# Editing a minibinder against a class D sortase

A cysteine, flanked by a histidine and an arginine, marked the site on this target, a class D sortase from Eubacteriales. Sortases use such a trio to cut and attach bacterial surface proteins.

The target sequence, possibly a single domain: MLHANQVARQREEAARAAAQAAAEEQAAREAAAAEAARQEEEQRQAEEAAALRQQQVADAAAAHDAVEYGDKLGTIRVEGTQIDCALYWGDSSTQFDAGAGCHVTDGCVLPGANGTVFIGAHTGTYFADLGSAEVGDRIYLDTDWGSFVYEITEMQVIYETDVDKVRWGAEEPSCVLYTCYPFGILTHTDRRYAVYADPVAADADGVIPQ

The starting 64-residue minibinder: RRYRSRNGDSSLNTMGAYLTAKQLVEKGVDTVEDVLSELDLDEFSDEDQEILREQAEDLLEEAR

Computed backbone of the complex, before any changes:
Amino acid sequence: MLHANQVARQREEAARAAAQAAAEEQAAREAAAAEAARQEEEQRQAEEAAALRQQQVADAAAAHDAVEYGDKLGTIRVEGTQIDCALYWGDSSTQFDAGAGCHVTDGCVLPGANGTVFIGAHTGTYFADLGSAEVGDRIYLDTDWGSFVYEITEMQVIYETDVDKVRWGAEEPSCVLYTCYPFGILTHTDRRYAVYADPVAADADGVIPQ
Amino acid sequence: RRYRSRNGDSSLNTMGAYLTAKQLVEKGVDTVEDVLSELDLDEFSDEDQEILREQAEDLLEEAR
Repeated sequence: MLHANQVARQREEAARAAAQAAAEEQAAREAAAAEAARQEEEQRQAEEAAALRQQQVADAAAAHDAVEYGDKLGTIRVEGTQIDCALYWGDSSTQFDAGAGCHVTDGCVLPGANGTVFIGAHTGTYFADLGSAEVGDRIYLDTDWGSFVYEITEMQVIYETDVDKVRWGAEEPSCVLYTCYPFGILTHTDRRYAVYADPVAADADGVIPQ
Repeated sequence: RRYRSRNGDSSLNTMGAYLTAKQLVEKGVDTVEDVLSELDLDEFSDEDQEILREQAEDLLEEAR
């Protein structure tokens, strides 16, 4: 009688331990499946973002064949600032009197291409408010072949001869804005205020935020 | 010879001009006059043209 009760309790404890182990194993399998599903979704989103970037690069290359020096490309806006003006391919006085100008040389590219879009405007007019931009603010380049969004990562005062700091010849998409520094000085200055930005990654659905 | 900009920062594109000059020297352009002929100097004040000339001379000296 006493021995039989002890065996019954031991069997009951073993059954509870086995049930606990089975529940823990099933919870572990469910957690692993959820992680695998999350990893697969992240990979899908990364692939869609890469495909969108490749298409933007191809569209910019096609636009390059059609664009001529001095053409209006569209507009530039800078979040957190009053900057909202025409954007031109070219940076002569003609372009700077009307808006912002892209520098045209080997190693500087149209918006959307691989490489650096190098954009200037006057400190007295269209880029007068460039100093209000902050890290994390976005630059919007709206063009006939696409809308391109960059996020500001750094600002720096550089010398006008510091061309190694403007990312020319970059192999990846990049945006650099510049104006004369100190701000509001209307005679020759040897310094520039440079704003550096990288392309914004596509969201979870493969869409680059506008 | 050249007018100052109405809004005064006509020198803004000297940085772009310097980038172009540096690129020309790296490609093997070897005289100041040939470098300057590519920079559209008529867009710049007399002061900025002299600055660009001195910068081109420095670039060429460094490349030698």

All structures and outcomes here were computed, and none was checked by experiment. The binder's first helix lay along the site, with the preceding loop near target H122 and R192, the neighbours of C180. Each mutant was compared with the reference, meaning the best design up to that point.

(1) S11T added a methyl group to a binder loop serine that rested against target H188 and hydrogen-bonded to it. With this edit, contact with the target was predicted to persist about unchanged, and the reference stayed. Threonine kept the packing and a backbone bond to target R192 but lost the bond to H188, while binder D9 lost one to target H122. Neither bond seemed decisive.

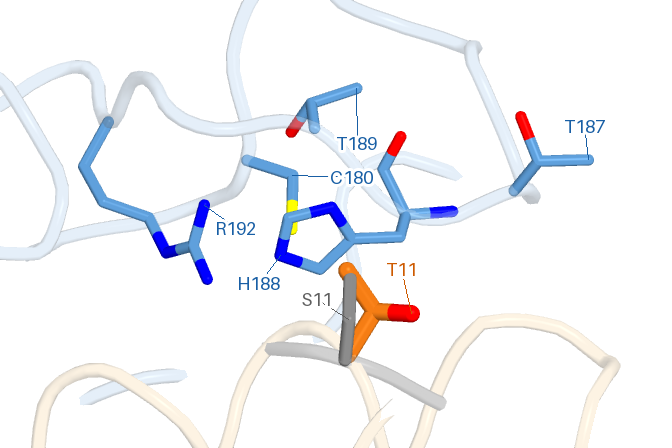
Binder edit S11T, with the old side chain gray, the new one orange, and target C180, T187, H188, T189 and R192 blue. Only one of the repeated predictions is pictured each time, with dashes for its possible hydrogen bonds; the discussion ignores those that don't recur across predictions.

(2) Q55G removed a side chain in the binder's third helix that hydrogen-bonded to target E160 and touched T161. The mutant's predicted affinity was maintained, and glutamine was retained. Glycine made no lasting target contact, which suggested that the glutamine's interactions contributed little overall.

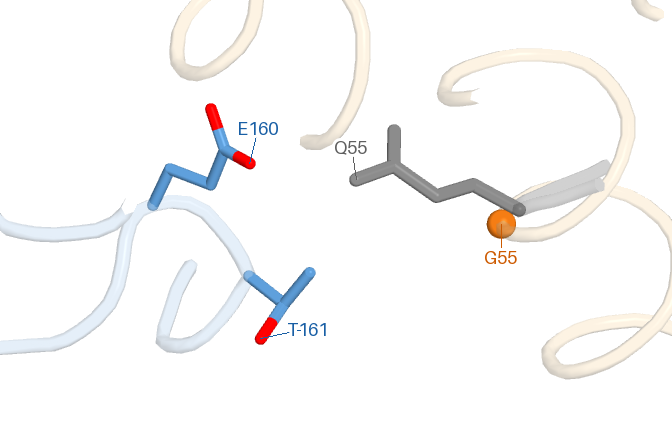
Binder edit Q55G beside target E160 and T161.

(3) D48E lengthened an acidic side chain in the third helix that hydrogen-bonded to target H188. Recognition of the target was expected to continue essentially unaltered, so the reference stood. Glutamate lay against H188 without the bond, a second hint that hydrogen bonding to this histidine was dispensable.

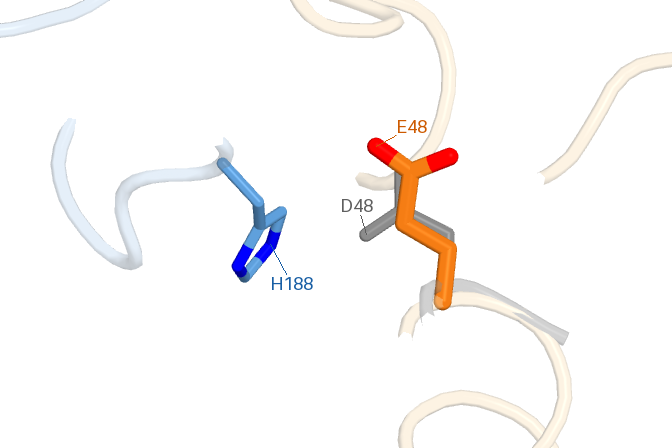
Binder edit D48E beside target H188.

(4) E47S shortened the adjacent binder residue, which only grazed target H188. When it was applied, modelled binding held about steady, and the edit was set aside. Serine had no stable contact with the target, but there had probably been little to lose.

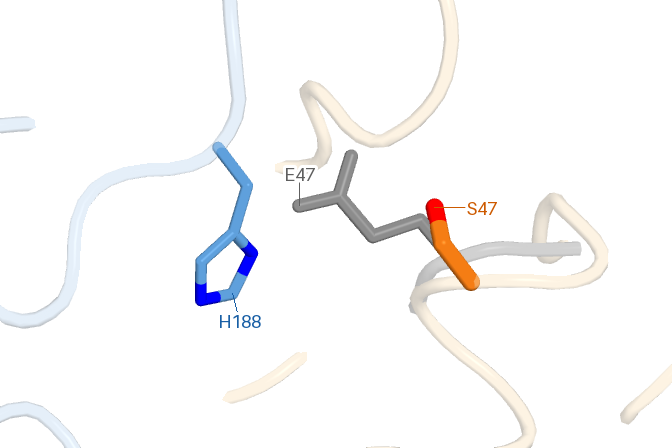
Binder edit E47S near target H188.

(5) K22Y replaced a first-helix lysine that leaned on target V163. Predicted affinity increased, and this mutant became the reference. Tyrosine touched both V163 and W168. Nearby, binder L19 traded target T105 for H103 and V166, binder L12 reached target H122, and binder G16 lost its backbone bond to H103. An uncharged side chain plausibly suited this hydrophobic patch better than lysine, whose charge is costly to shield from water.

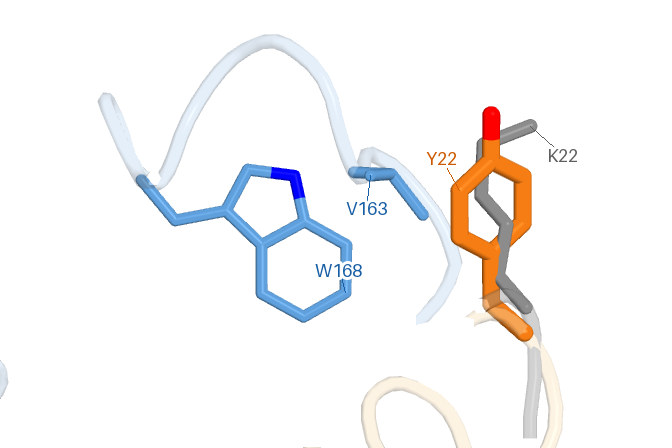
Binder edit K22Y with target V163 and W168.

(6) R4H changed a loop arginine near the binder's N terminus that had no persistent target contact. Recognition was predicted to continue much as before, and the K22Y design remained the reference. Histidine found no partner either. Binder D9 stopped packing against target T123 and L186, apparently at little cost.

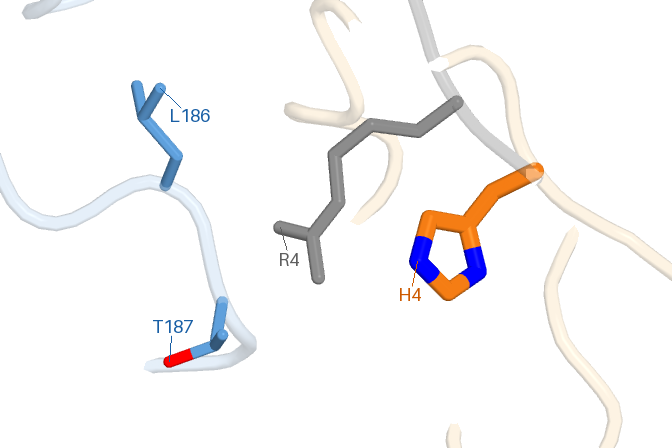
Binder edit R4H with target L186 and T187.

(7) R4T put a small, branched side chain in place of the same unengaged arginine. With this edit, computed binding stayed about level, and arginine was kept. Threonine also made no steady contact, and binder S11 lost a hydrogen bond to the backbone of target T189. Together, the two substitutions suggested that position 4 mattered little to the interface.

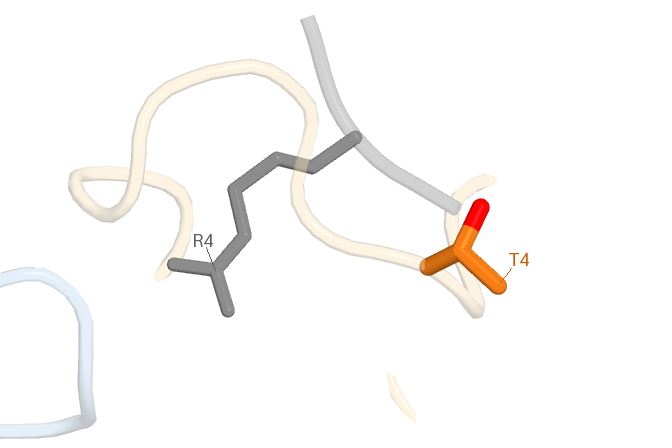
Binder edit R4T, with the old binder laid onto the new pose and no target residue close enough to draw.

(8) L12E placed an acid at the start of the first helix, where leucine had nestled among target F96, A121, H122, Y178, T179 and C180. The mutant's predicted affinity increased, and L12E joined K22Y in the reference. Glutamate preserved that packing and hydrogen-bonded to target H122 and T179 and to the backbones of T123 and C180, while its own backbone bonded to R192. Binder S10 gained contacts with target H122 and C180, and binder N13 bonded to the backbone of target D91, although binder D9 lost contacts with H122 and T123. The pocket probably offered enough hydrogen-bond donors to repay the cost of burying a carboxylate. A pocket that accommodates leucine can still hold polar groups that leucine cannot use.

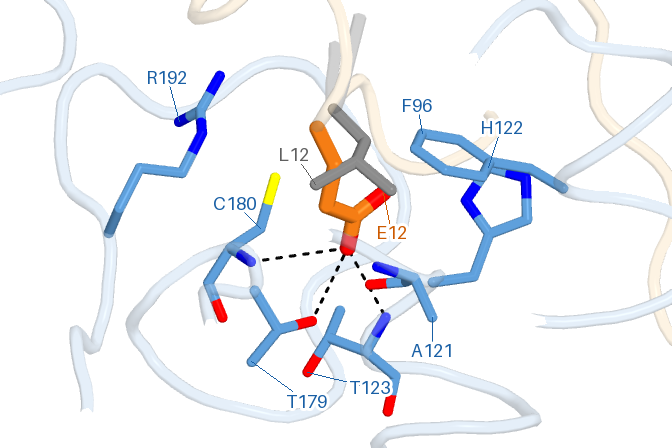
Binder edit L12E among target F96, A121, H122, T123, T179, C180 and R192.

(9) G16F introduced an aromatic ring at a first-helix glycine whose backbone hydrogen-bonded to target H103. Recognition was predicted to deteriorate, and the edit was dropped. Phenylalanine touched target D91, F96, C102, H103, F118 and Y178, but the bond to H103 disappeared. So did the bonds from binder E12 to target R192 and from binder N13 to target D91, along with binder M15's contact with target I158. The ring likely wedged the helix out of its close fit, so that touching more residues bought a poorer interface.

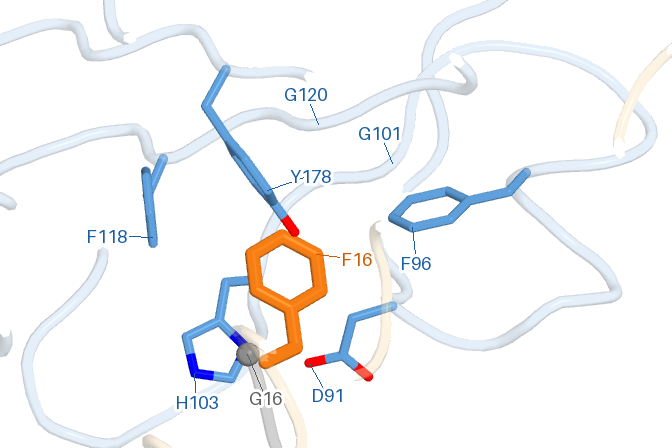
Binder edit G16F among target residues including D91, F96, H103, F118 and Y178.

(10) M15F exchanged a first-helix methionine that sat against target F118, I158, E160, Y178 and R192. Once it was applied, contact with the target was expected to remain about as strong, and methionine stayed. Phenylalanine kept those neighbours and added target V166, while binder L19 reached target F118. This largely hydrophobic pocket seemed to accept a flexible chain or a ring about equally.

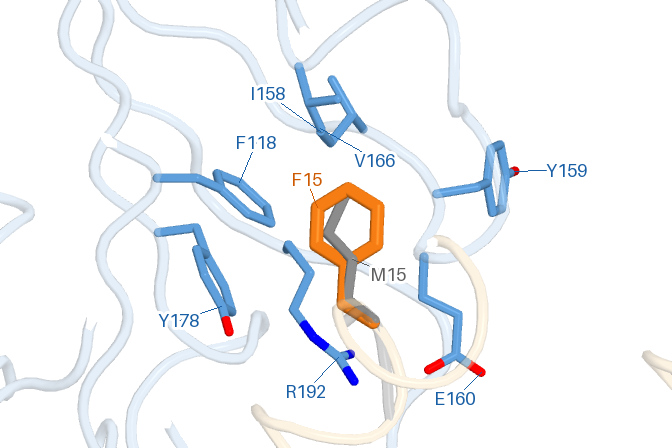
Binder edit M15F among target residues including F118, I158, V166 and Y178.

(11) Y22V shrank the binder tyrosine that spanned target V163 and W168. Modelled affinity was maintained, and the reference kept tyrosine. Valine only brushed V163, while binder L19 gained contacts with target F118 and V166. The ring's contact with W168 therefore looked optional. The earlier gain may have come mainly from removing lysine, or L19 may have compensated here.

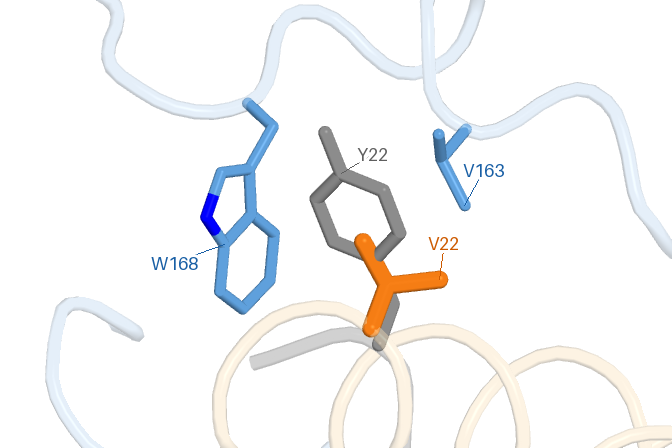
Binder edit Y22V with target V163 and W168.

(12) T31S removed a methyl group from a binder loop residue with no sustained target contact. Recognition was predicted to improve, and T31S was carried forward with L12E and K22Y. Serine did not engage the target either, so the contacts did not explain the gain.

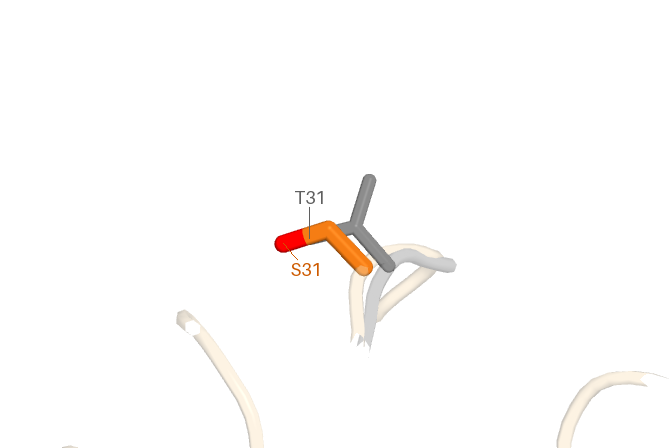
Binder edit T31S, with no target residue near enough to draw.

(13) M15N put a short polar amide where the binder's methionine met target F118, I158, E160, Y178 and R192. With this edit, binding was predicted to weaken sharply, and the reference was unchanged. The mutant could not be placed reliably on the target, so its contacts were unknown. Since methionine and phenylalanine both served, the pocket probably needed hydrophobic bulk that asparagine lacked.

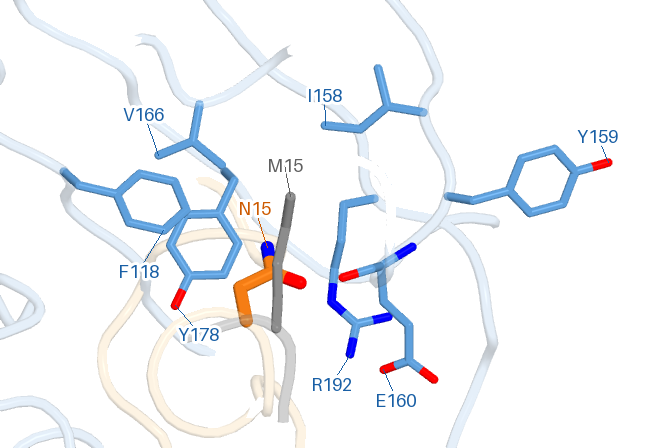
Binder edit M15N, laid onto the earlier design's pose, with target residues including F118, I158 and Y178.

(14) Q55M swapped the third-helix glutamine that hydrogen-bonded to target E160 for a nonpolar side chain of similar length. The mutant's computed affinity was about the same, and the edit was not kept. Methionine rested against E160 instead of bonding to it. With glycine also tolerated, this position appeared to carry little of the interface.

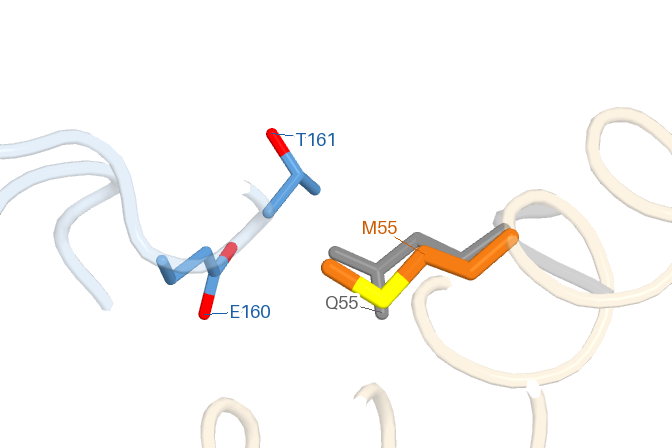
Binder edit Q55M beside target E160 and T161.

(15) E12K reversed the charge of the binder glutamate that hydrogen-bonded to target H122, T179 and the backbones of T123 and C180. Recognition was expected to deteriorate, and glutamate stayed. Lysine made only glancing contact with H122. Binder S10 lost a bond to that histidine, and binder S11 and G16 lost contacts with target H188 and H103, respectively. Lysine cannot accept hydrogen bonds as a carboxylate does, and its positive charge near target R192 probably made it a poor fit for a pocket that had accommodated neutral leucine.

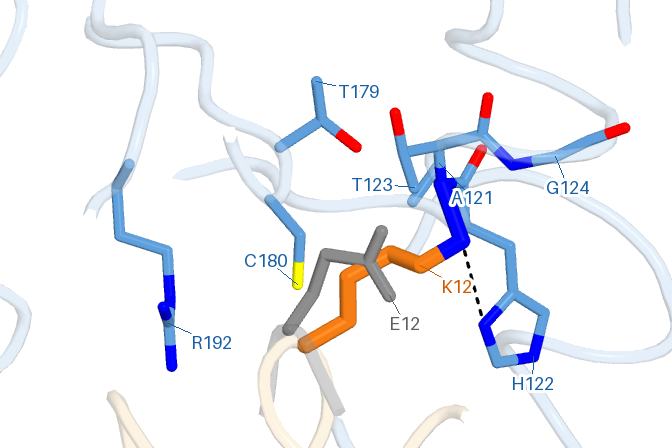
Binder edit E12K with target residues including H122, T123, T179, C180 and R192.

(16) Y22D set a short acid in place of the binder tyrosine lying on target V163 and W168. Predicted affinity decreased greatly, and the edit was discarded. No dependable bound arrangement emerged. A charge held so close to the helix was probably hard to keep hydrated beside this hydrophobic patch. That reading fitted the series, since uncharged tyrosine and valine did best, and lysine could at least extend its charge toward water.

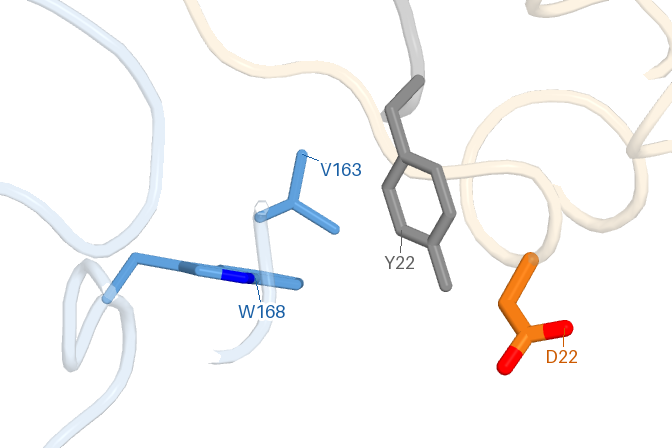
Binder edit Y22D, laid onto the earlier design's pose, with target V163 and W168.

The best design overall carried L12E, K22Y and T31S. It was predicted to bind far better than the starting design, and its interface was modelled with confidence.

Its sequence: RRYRSRNGDSSENTMGAYLTAYQLVEKGVDSVEDVLSELDLDEFSDEDQEILREQAEDLLEEAR

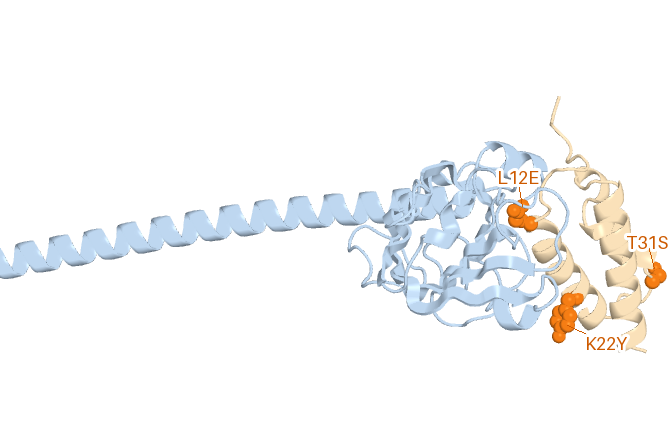
The final complex, with the target pale blue, the binder pale orange and the side chains that differ from the start as orange spheres.

The predictions favored a binder anchored by its first helix. At binder position 12, they preferred glutamate, able to hydrogen-bond in the pocket around target H122, T179 and C180. Position 15 called for a large hydrophobic side chain, methionine or phenylalanine, against target F118, I158 and Y178. Position 22 suited an uncharged residue, tyrosine or valine, near target V163 and W168, and glycine was preferred to phenylalanine at position 16, beside target H103. Serine was favored at position 31 for no evident structural reason.

Other contacts supported the final model but were never edited directly. Binder T14 bonded to target E160 and R192, binder Y18 and L19 covered target V163, binder T20 and Q23 bonded to target T105, and binder K27 formed a salt bridge with target D106. The edits tried at binder positions 4, 11, 47, 48 and 55 made little difference. What the predictions disfavored was a positive charge at 12, a short polar side chain at 15, a bulky ring at 16, and a charge at 22, especially that of aspartate.